The target is an EthD domain-containing protein from Hypocreomycetidae.

Target sequence: MPSSTLTVLYPALKGEGDKFDLDYYLSTHMKIAREAWLGLGLINYQIINFTSGAAGAESAFSVAAVLTFDSADGAKSIGTAAETKAVLADVPNFTNVQPSLLFGDVREQWSKQ

Starting nanobody binder, numbered sequentially along the chain: EVQLVESGGGVVQPGGSLRLSCAASGFTLSIYPMYWYRQAAGIERELIASILKRGRTDYADSVKGRFTISRDNSENTMYLQMNSLRAEDTGLYYCVKKEFLFFSGREPENVWGQGTLVTVSS

Predicted complex (target, then binder):
């Protein structure tokens, strides 16, 4: 079963000029995203709040979302979907930093029972 | 061309008030997140206030209750009302337009004004 992913990476916050409101992101933004994209093939996601890099070093990233879609083109298809407008319009409500968007194919998924 | 021009800075005594203006040209100010930053000598720029498309505002703790961000869409202008000014409010004040890019190959282009100087001294 071919699956695809969208990974949204937010850069590390630098100084007092950068913000990321994690509580809003989890409680409100992800609800908006889930509602917009369930009908477009979204099957799961993880939200990662990075606390450090290796050996206690400063992390290069603050937050990531890894979203999995049920088809090979599912993740890319959200870029042209009308439903995505509401998700994108909400971004300034929790951050002022530009994310990086990465598309991928799922080549293996393994889970302990 | 997108431009932002700040004005309204000056010298004021502690406890005084100033109103800064940020005039926008080349874009409609009300559809973008807009920000005020300040920079004292030798210190990194500090985000002090923001106003979003739907009018939501947010403030740094250092200015909450004293500063008010607003905008006038008919004049394409953003404002910062600064009351109860303190010596530590001295600095160069910038307005900033930020953009977010999704599903695009180009880099985001943030626009900064040149700044307007506020000096709070007795």
């Amino acid at each position: 079963m071919p699956s695809s992913t969208l990974t949204v990476l937010y850069p590390a916050l630098k100084g007092e000029g950068d913000k990321f409101d994690l509580d809003y992101y989890l409680s409100t933004h992800m609800k908006i995203a889930r509602e917009a994209w369930l009908g477009l093939g979204l099957i799961n996601y993880q939200i990662i709040n990075f606390t450090s890099g290796a050996a206690g070093a400063e992390s290069a990233f603050s937050v990531a979302a890894v979203l999995t879609f049920d088809s090979a083109d599912g993740a890319k298809s959200i870029g042209t979907a009308a439903e995505t407008k509401a998700v994108l319009a909400d971004v300034p409500n929790f951050t002022n930093v530009q994310p990086s968007l990465l598309f991928g194919d799922v080549r293996e998924q393994w889970s302990k029972q | 061309e997108v431009q932002l021009v700040e004005s309204g800075g000056g010298v004021v005594q502690p406890g005084g008030s100033l109103r800064l203006s940020c005039a926008a040209s080349g874009f409609t100010l009300s559809i973008y997140p807009m920000y005020w930053y300040r920079q004292a000598a030798g210190i990194e720029r500090e985000l002090i206030a923001s106003i979003l498309k739907r009018g939501r505002t947010d403030y740094a703790d250092s200015v909450k209750g004293r500063f008010t961000i607003s905008r006038d869409n008919s004049e394409n202008t953003m404002y910062l009302q600064m009351n109860s000014l303190r010596a530590e409010d001295t600095g160069l004040y910038y307005c900033v337009k930020k953009e977010f890019l999704f599903f695009s190959g180009r880099e985001p282009e943030n626009v900064w004004g040149q700044g307007t100087l506020v000096t709070v001294s007795s």

All structures and outcomes here are computed predictions, untested by experiment.

What happens when the binder's CDR2 takes both Leu52→Tyr and Arg56→Phe? Leu52 rests against target Pro92 and Asn93, while Arg56 grazes target Tyr24 and Asn93. The variant ranks lower than the starting design, which remains the incumbent. It has no reliable placement on the target. Two aromatic rings may crowd this patch, but their effects cannot be separated.

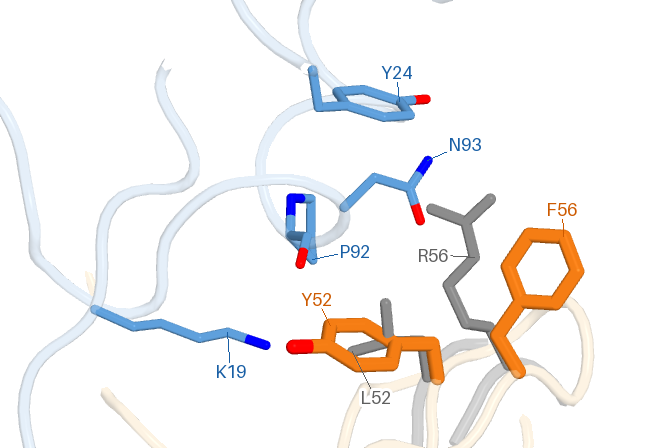
Leu52→Tyr and Arg56→Phe near target Lys19, Tyr24, Pro92 and Asn93, with old side chains gray, new ones orange and target residues blue. Only one of the repeated predictions is pictured each time, with dashes for its possible hydrogen bonds; the description keeps to bonds found in a majority of the models.

How does Lys98→Gln in CDR3 fare, given that the lysine only brushes target Asn96? Predicted affinity decreases, and the binding geometry becomes uncertain. So faint a contact does not explain the loss.

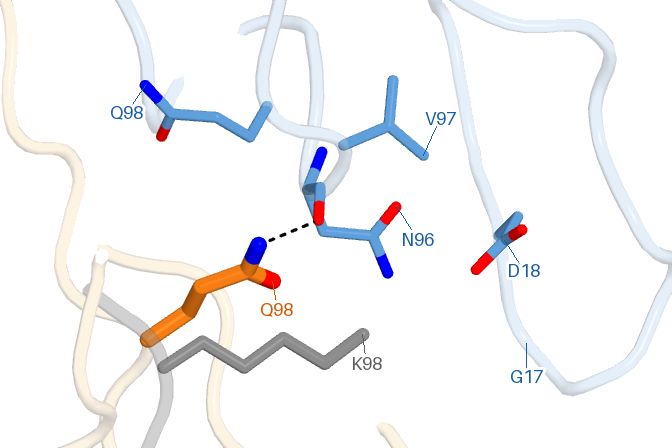
Binder Lys98→Gln beside target Asn96, Val97 and Gln98.

Binder Phe102, in CDR3, nestles among target Leu88, Val91, Pro99 and Leu101. What does Phe102→Tyr do? Computed binding goes down, and no dependable complex emerges. The added hydroxyl is probably costly to bury among nonpolar side chains.

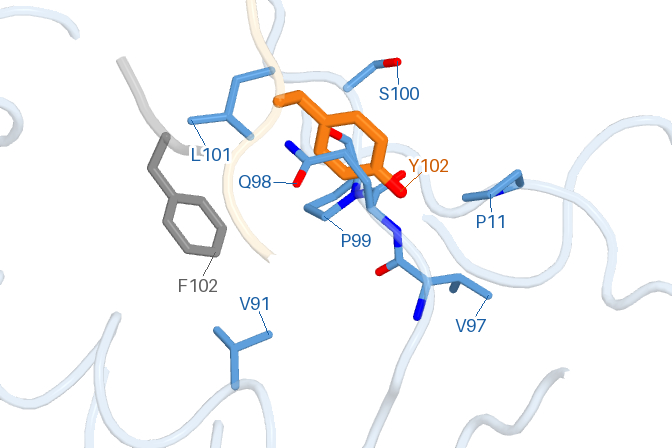
Phe102→Tyr with target Val91, Pro99 and Leu101.

What about Tyr35→His in CDR1 together with Glu99→Gly in CDR3? The tyrosine lies against target Asn96, and the glutamate just reaches target Gln98. This pair scores below the incumbent and has no clear docking position. Glycine could loosen CDR3, or histidine could fit less well, but neither is tested alone.

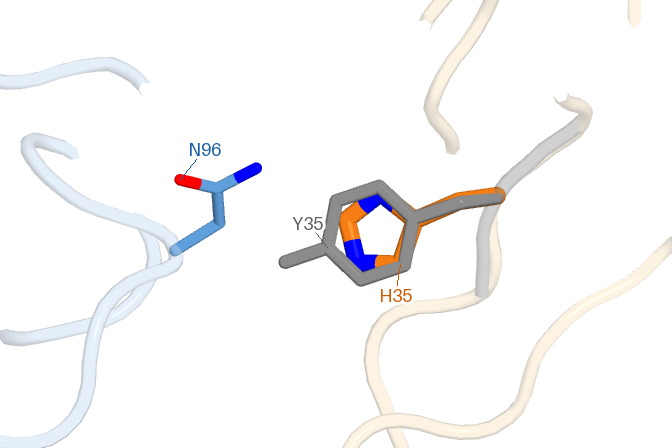
Tyr35→His beside target Asn96.

Binder Tyr35 and Leu52 together cover target Asn96, Pro92 and Asn93. Where does a variant with Tyr35→Arg and Leu52→Tyr rank? It ranks lower, with no trustworthy pose. Tyr52 is shared with an earlier losing pair, which casts suspicion on its bulk without clearing the new arginine.

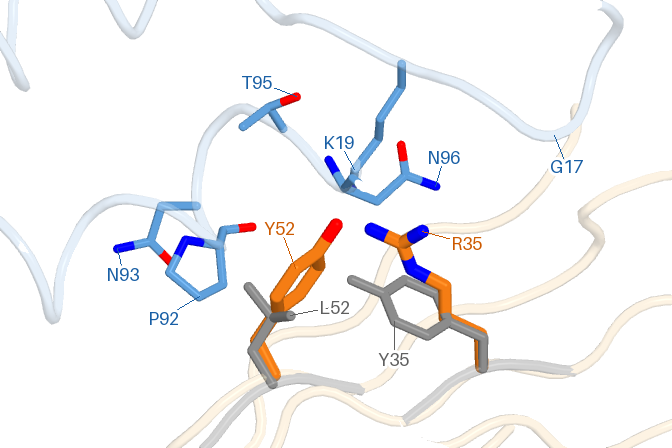
Tyr35→Arg and Leu52→Tyr near target Pro92, Asn93 and Asn96.

In CDR2, Asp58 forms a salt bridge with target Lys19. What follows from Asp58→Gln? The swap is expected to reduce affinity. Its new contacts cannot be assigned with confidence, but a neutral amide would give up the charge attraction to that lysine, a likely cause.

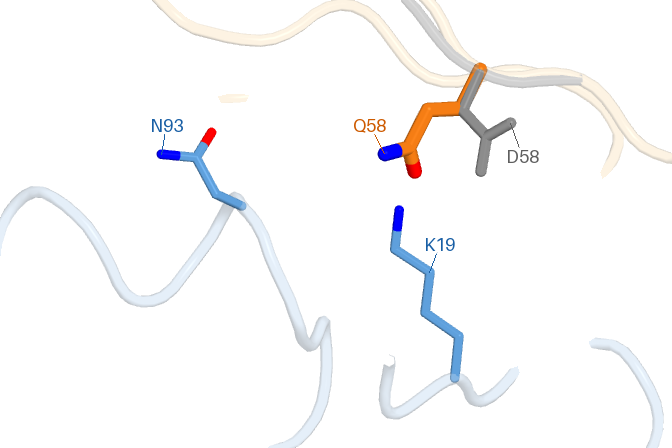
Asp58→Gln with target Lys19 and Asn93.

How does CDR3 respond to Phe103→Tyr plus Pro108→Leu? Binder Phe103 sits against the target's Ile78, Gly79, Leu88, Leu101 and Phe103, and binder Pro108 leans on target Gln98. Predicted affinity decreases, and the pose is unresolved. A hydroxyl in a greasy patch and the loss of proline's stiffness are both plausible causes.

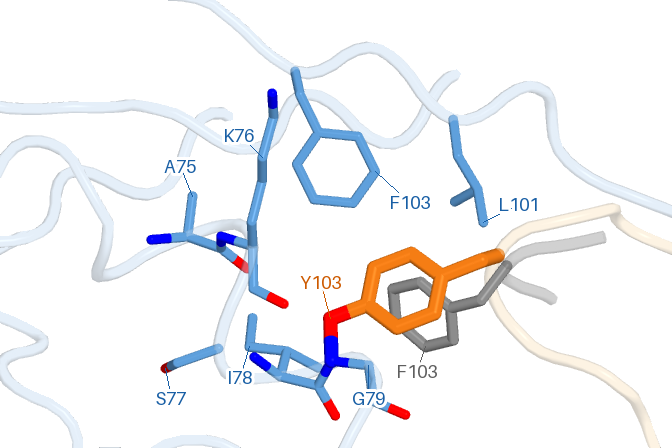
Binder Phe103→Tyr near target Ile78, Gly79, Leu101 and Phe103.

Binder Arg56 makes only glancing contact with target Tyr24 and Asn93. What does Arg56→Ser bring? Computed binding goes up sharply, and this variant becomes the incumbent. Ser56 just grazes target Lys19, but the whole binder shifts. Its Pro33 now meets target Asn96, its Tyr35 hydrogen-bonds to that asparagine, and its Leu52 moves from target Pro92 and Asn93 to Lys19. Framework Tyr37 leaves target Gly17. Removing a long, positive side chain near Lys19 probably lets the binder settle more comfortably.

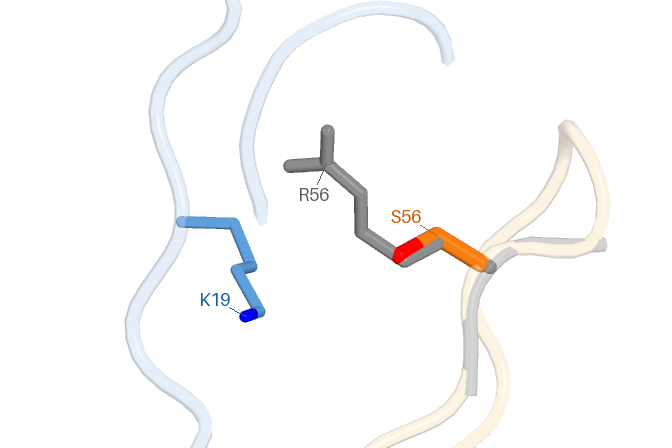
Arg56→Ser beside target Lys19.

With Ser56 in place, what comes of Tyr59→His and Phe102→Tyr? Tyr59, in CDR2, skims target Glu16, while binder Phe102 occupies the nonpolar patch around target Leu88 and Val91. The variant scores far below the incumbent and cannot be placed reliably. Tyr102 is the likelier culprit, since it also ranks lower on its own.

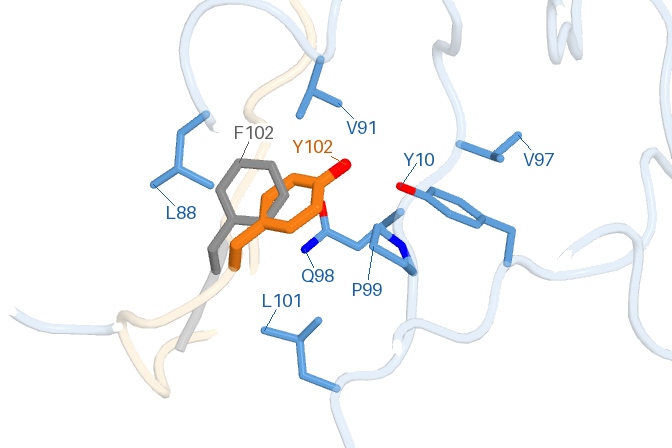
Phe102→Tyr among target Leu88, Val91, Pro99 and Leu101.

The binder's Leu101, in CDR3, hydrogen-bonds through its backbone to target Gln98. How does Leu101→Asn compare? Predicted affinity decreases steeply, leaving no credible pose. Asparagine has the same backbone, so that bond alone does not explain the result. The leucine may help shape the loop that presents the neighboring phenylalanines.

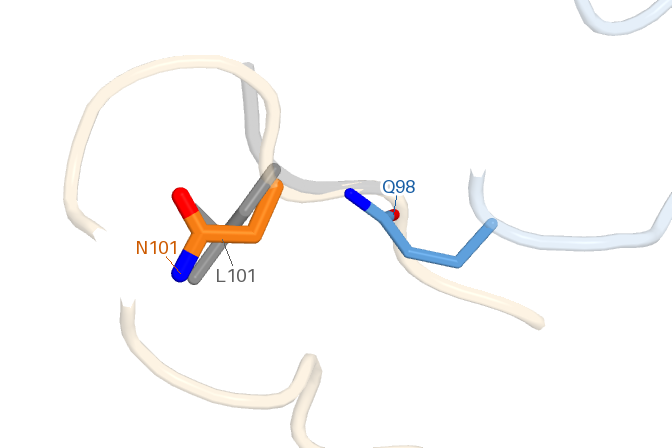
Binder Leu101→Asn beside target Gln98.

Binder Asp58 now touches target Gly17 and Lys19, hydrogen-bonds to the Gly17 backbone and lies near the like charge of target Glu16. What does Asp58→Arg do? It ranks far lower, and the docking is uncertain. Arginine might pair with Glu16, but it would also bring bulk and positive charge toward Lys19. Together with the glutamine result, this suggests that a short acid suits the position.

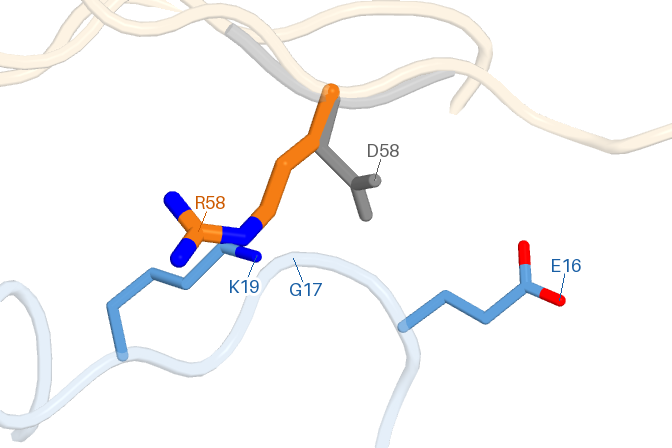
Asp58→Arg with target Glu16, Gly17 and Lys19.

In CDR1, Pro33 rests on target Pro92 and Asn96. What is the effect of Pro33→Phe? Computed binding goes down a long way. The ring keeps both partners and adds target Thr95, but binder Leu52 leaves target Asn96, binder Lys53 leaves target Pro92, and binder Asp58 loses its hydrogen bond to target Gly17. The large ring seems to prop CDR2 away from the surface.

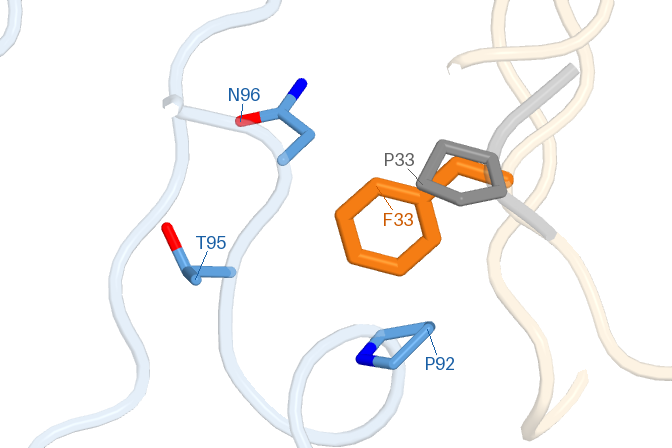
Pro33→Phe with target Pro92, Thr95 and Asn96.

How do Ile31→Asp in CDR1 and Tyr59→His in CDR2 fare together? The old residues lightly touch target Pro92 and Glu16, respectively. The pair is expected to enhance affinity, and both swaps join Ser56 in the incumbent. Asp31 still only grazes Pro92, and His59 has no consistent target partner. These contacts do not explain the gain, and neither swap can claim it alone.

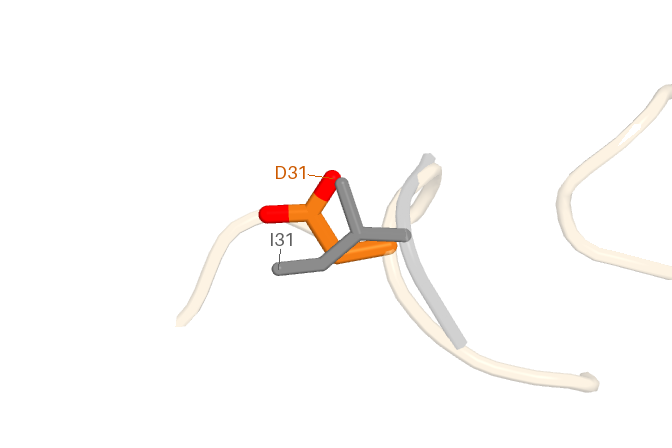
Ile31→Asp on the binder, with no target residue close enough to draw.

Binder Leu52 lies against target Lys19 and Asn96, and binder Pro108 against target Gln98. What happens with Leu52→Asp and Pro108→Ile? The variant scores far below the incumbent, with no dependable binding geometry. Aspartate may sacrifice useful nonpolar contact despite the nearby lysine, or replacing proline may disturb CDR3.

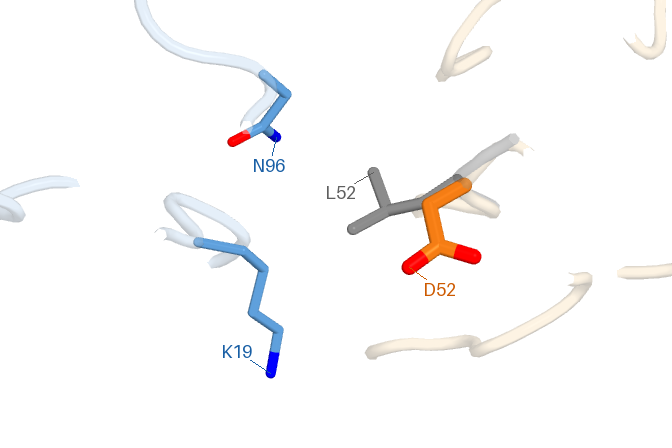
Leu52→Asp near target Lys19 and Asn96.

Binder Tyr35 hydrogen-bonds to target Asn96. Where does Tyr35→Asn land? Predicted affinity is essentially unchanged, and the incumbent keeps its tyrosine. Asn35 hardly reaches Asn96, and binder Arg54 loses a hydrogen bond to the target's Asn93 backbone. In exchange, binder Pro33 meets target Pro92, while binder Leu47 touches target Gly17 and binder Ser50 hydrogen-bonds to that glycine's backbone. The gains and losses appear to cancel.

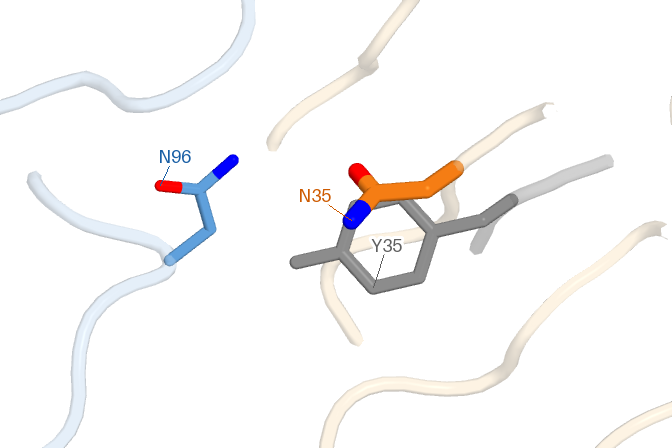
Tyr35→Asn beside target Asn96.

In the incumbent, Pro33 contacts target Asn96. What does Pro33→Val do? It ranks higher, so Val33 is carried forward. Valine touches both Pro92 and Asn96 on the target. Binder Lys53 gains hydrogen bonds to the backbones of target Ala89 and Pro92, and framework Leu47 meets target Gly17, although binder Leu52 leaves Asn96. A compact branched side chain probably fills a space too tight for phenylalanine.

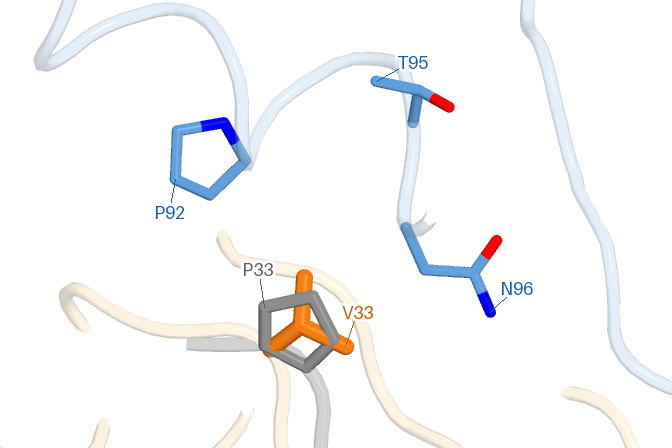
Pro33→Val with target Pro92, Thr95 and Asn96.

What results from Leu52→Thr and Arg54→Ser in CDR2? Leu52 rests on target Lys19. Arg54 forms a salt bridge with target Asp21, lies against target Tyr24 and Asn93, and makes a backbone hydrogen bond to the latter. Predicted affinity decreases greatly. Thr52 only brushes Asn93, Ser54 has no steady partner, and the binder moves. Its Val33 and Tyr35 lose their hold on target Asn96, and its Lys53 loses the bond to target Ala89. The arginine's lost network is a plausible cause, though threonine may contribute.

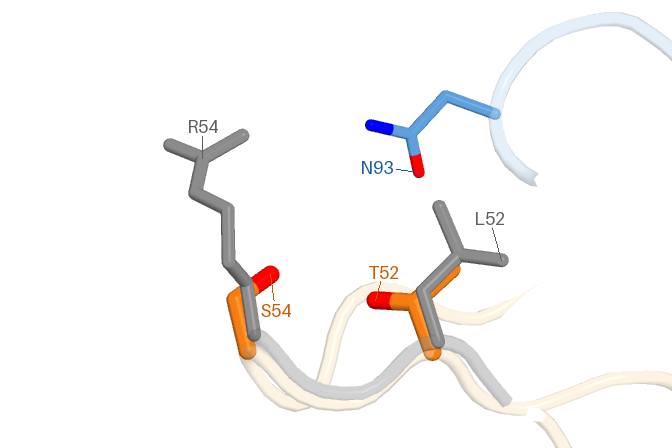
Leu52→Thr and Arg54→Ser with target Asn93.

Binder Asp31 skims target Pro92, and binder Leu52 leans on target Lys19. How does Asp31→Ser with Leu52→Ile compare? Computed binding goes down. Ser31 keeps the faint touch on Pro92, while Ile52 makes only marginal contact with target Lys19, Pro92 and Asn93. Branching nearer the backbone may spoil the fit, but losing the aspartate could matter too.

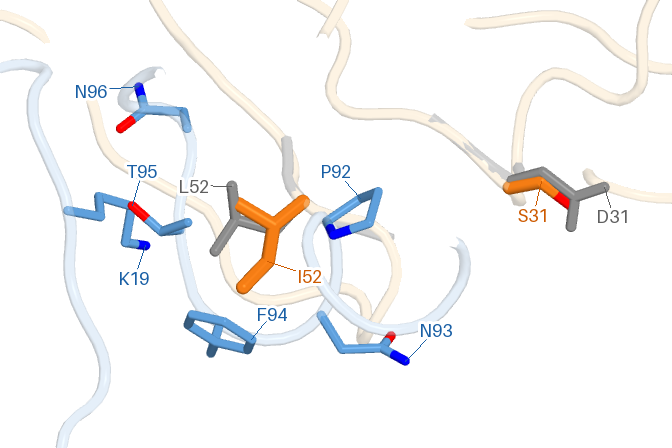
Leu52→Ile and Asp31→Ser with target Lys19, Pro92 and Asn93.

In CDR2, Lys53 hydrogen-bonds to the backbones of target Ala89 and Pro92 and lies against Pro92 and Asn93. What does Lys53→Arg do? The variant ranks far lower. Arginine keeps all of those contacts, but binder Leu47 leaves target Gly17 and binder Arg54 loses its backbone hydrogen bond to target Asn93. The broader charged group may nudge its surroundings, though these changes only partly explain so large a drop.

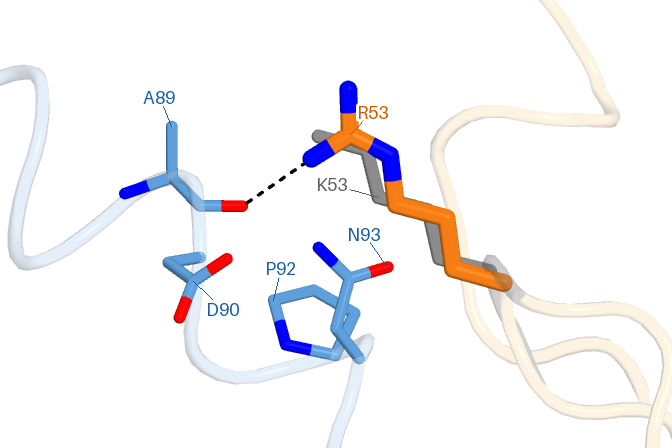
Lys53→Arg near target Ala89, Pro92 and Asn93.

The best design overall carries Ile31→Asp, Pro33→Val, Arg56→Ser and Tyr59→His. It ranks far higher than the start, and its interface is predicted with confidence.

Final sequence: EVQLVESGGGVVQPGGSLRLSCAASGFTLSDYVMYWYRQAAGIERELIASILKRGSTDHADSVKGRFTISRDNSENTMYLQMNSLRAEDTGLYYCVKKEFLFFSGREPENVWGQGTLVTVSS

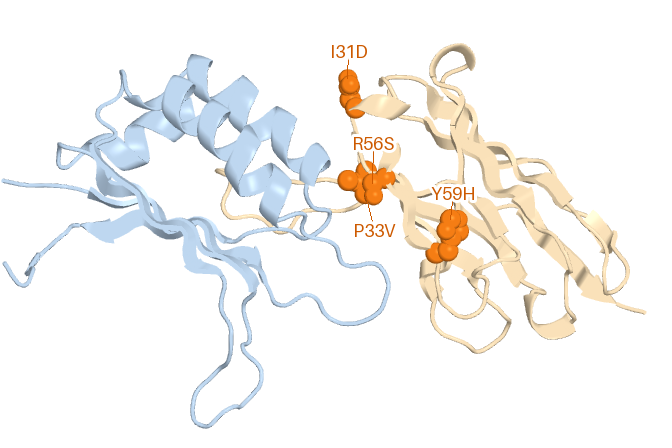
The final complex, with the target pale blue, the binder pale orange and side chains that differ from the start as orange spheres.

Against this target, the predictions favor a nonpolar, aromatic CDR3. Binder Phe100 lies along the target stretch from Val91 to Pro99, while binder Phe102 and Phe103 cover the hydrophobic surface around target Leu88 and Leu101. Tyrosine is disfavored at binder position 102, as is asparagine at 101. Replacements at binder positions 103 and 108 also rank lower, though only tested in pairs.

In CDR2, the predictions favor specific polar partners: Lys53 for the target backbone at Ala89 and Pro92, Arg54 for target Asp21, and a small Ser56 and acidic Asp58 beside target Lys19. Leu52 rests on that same lysine, and every variant replacing it scores lower, always alongside another swap. Arginine is best avoided at binder positions 53, 56 and 58.

In CDR1, they favor a compact nonpolar residue such as valine at position 33, against target Pro92 and Asn96, and disfavor a bulky phenylalanine there. Binder position 35 accepts tyrosine or asparagine about equally. At the edges of the interface, the binder's Asp31 and His59 are favored as a pair, for reasons the contacts do not reveal.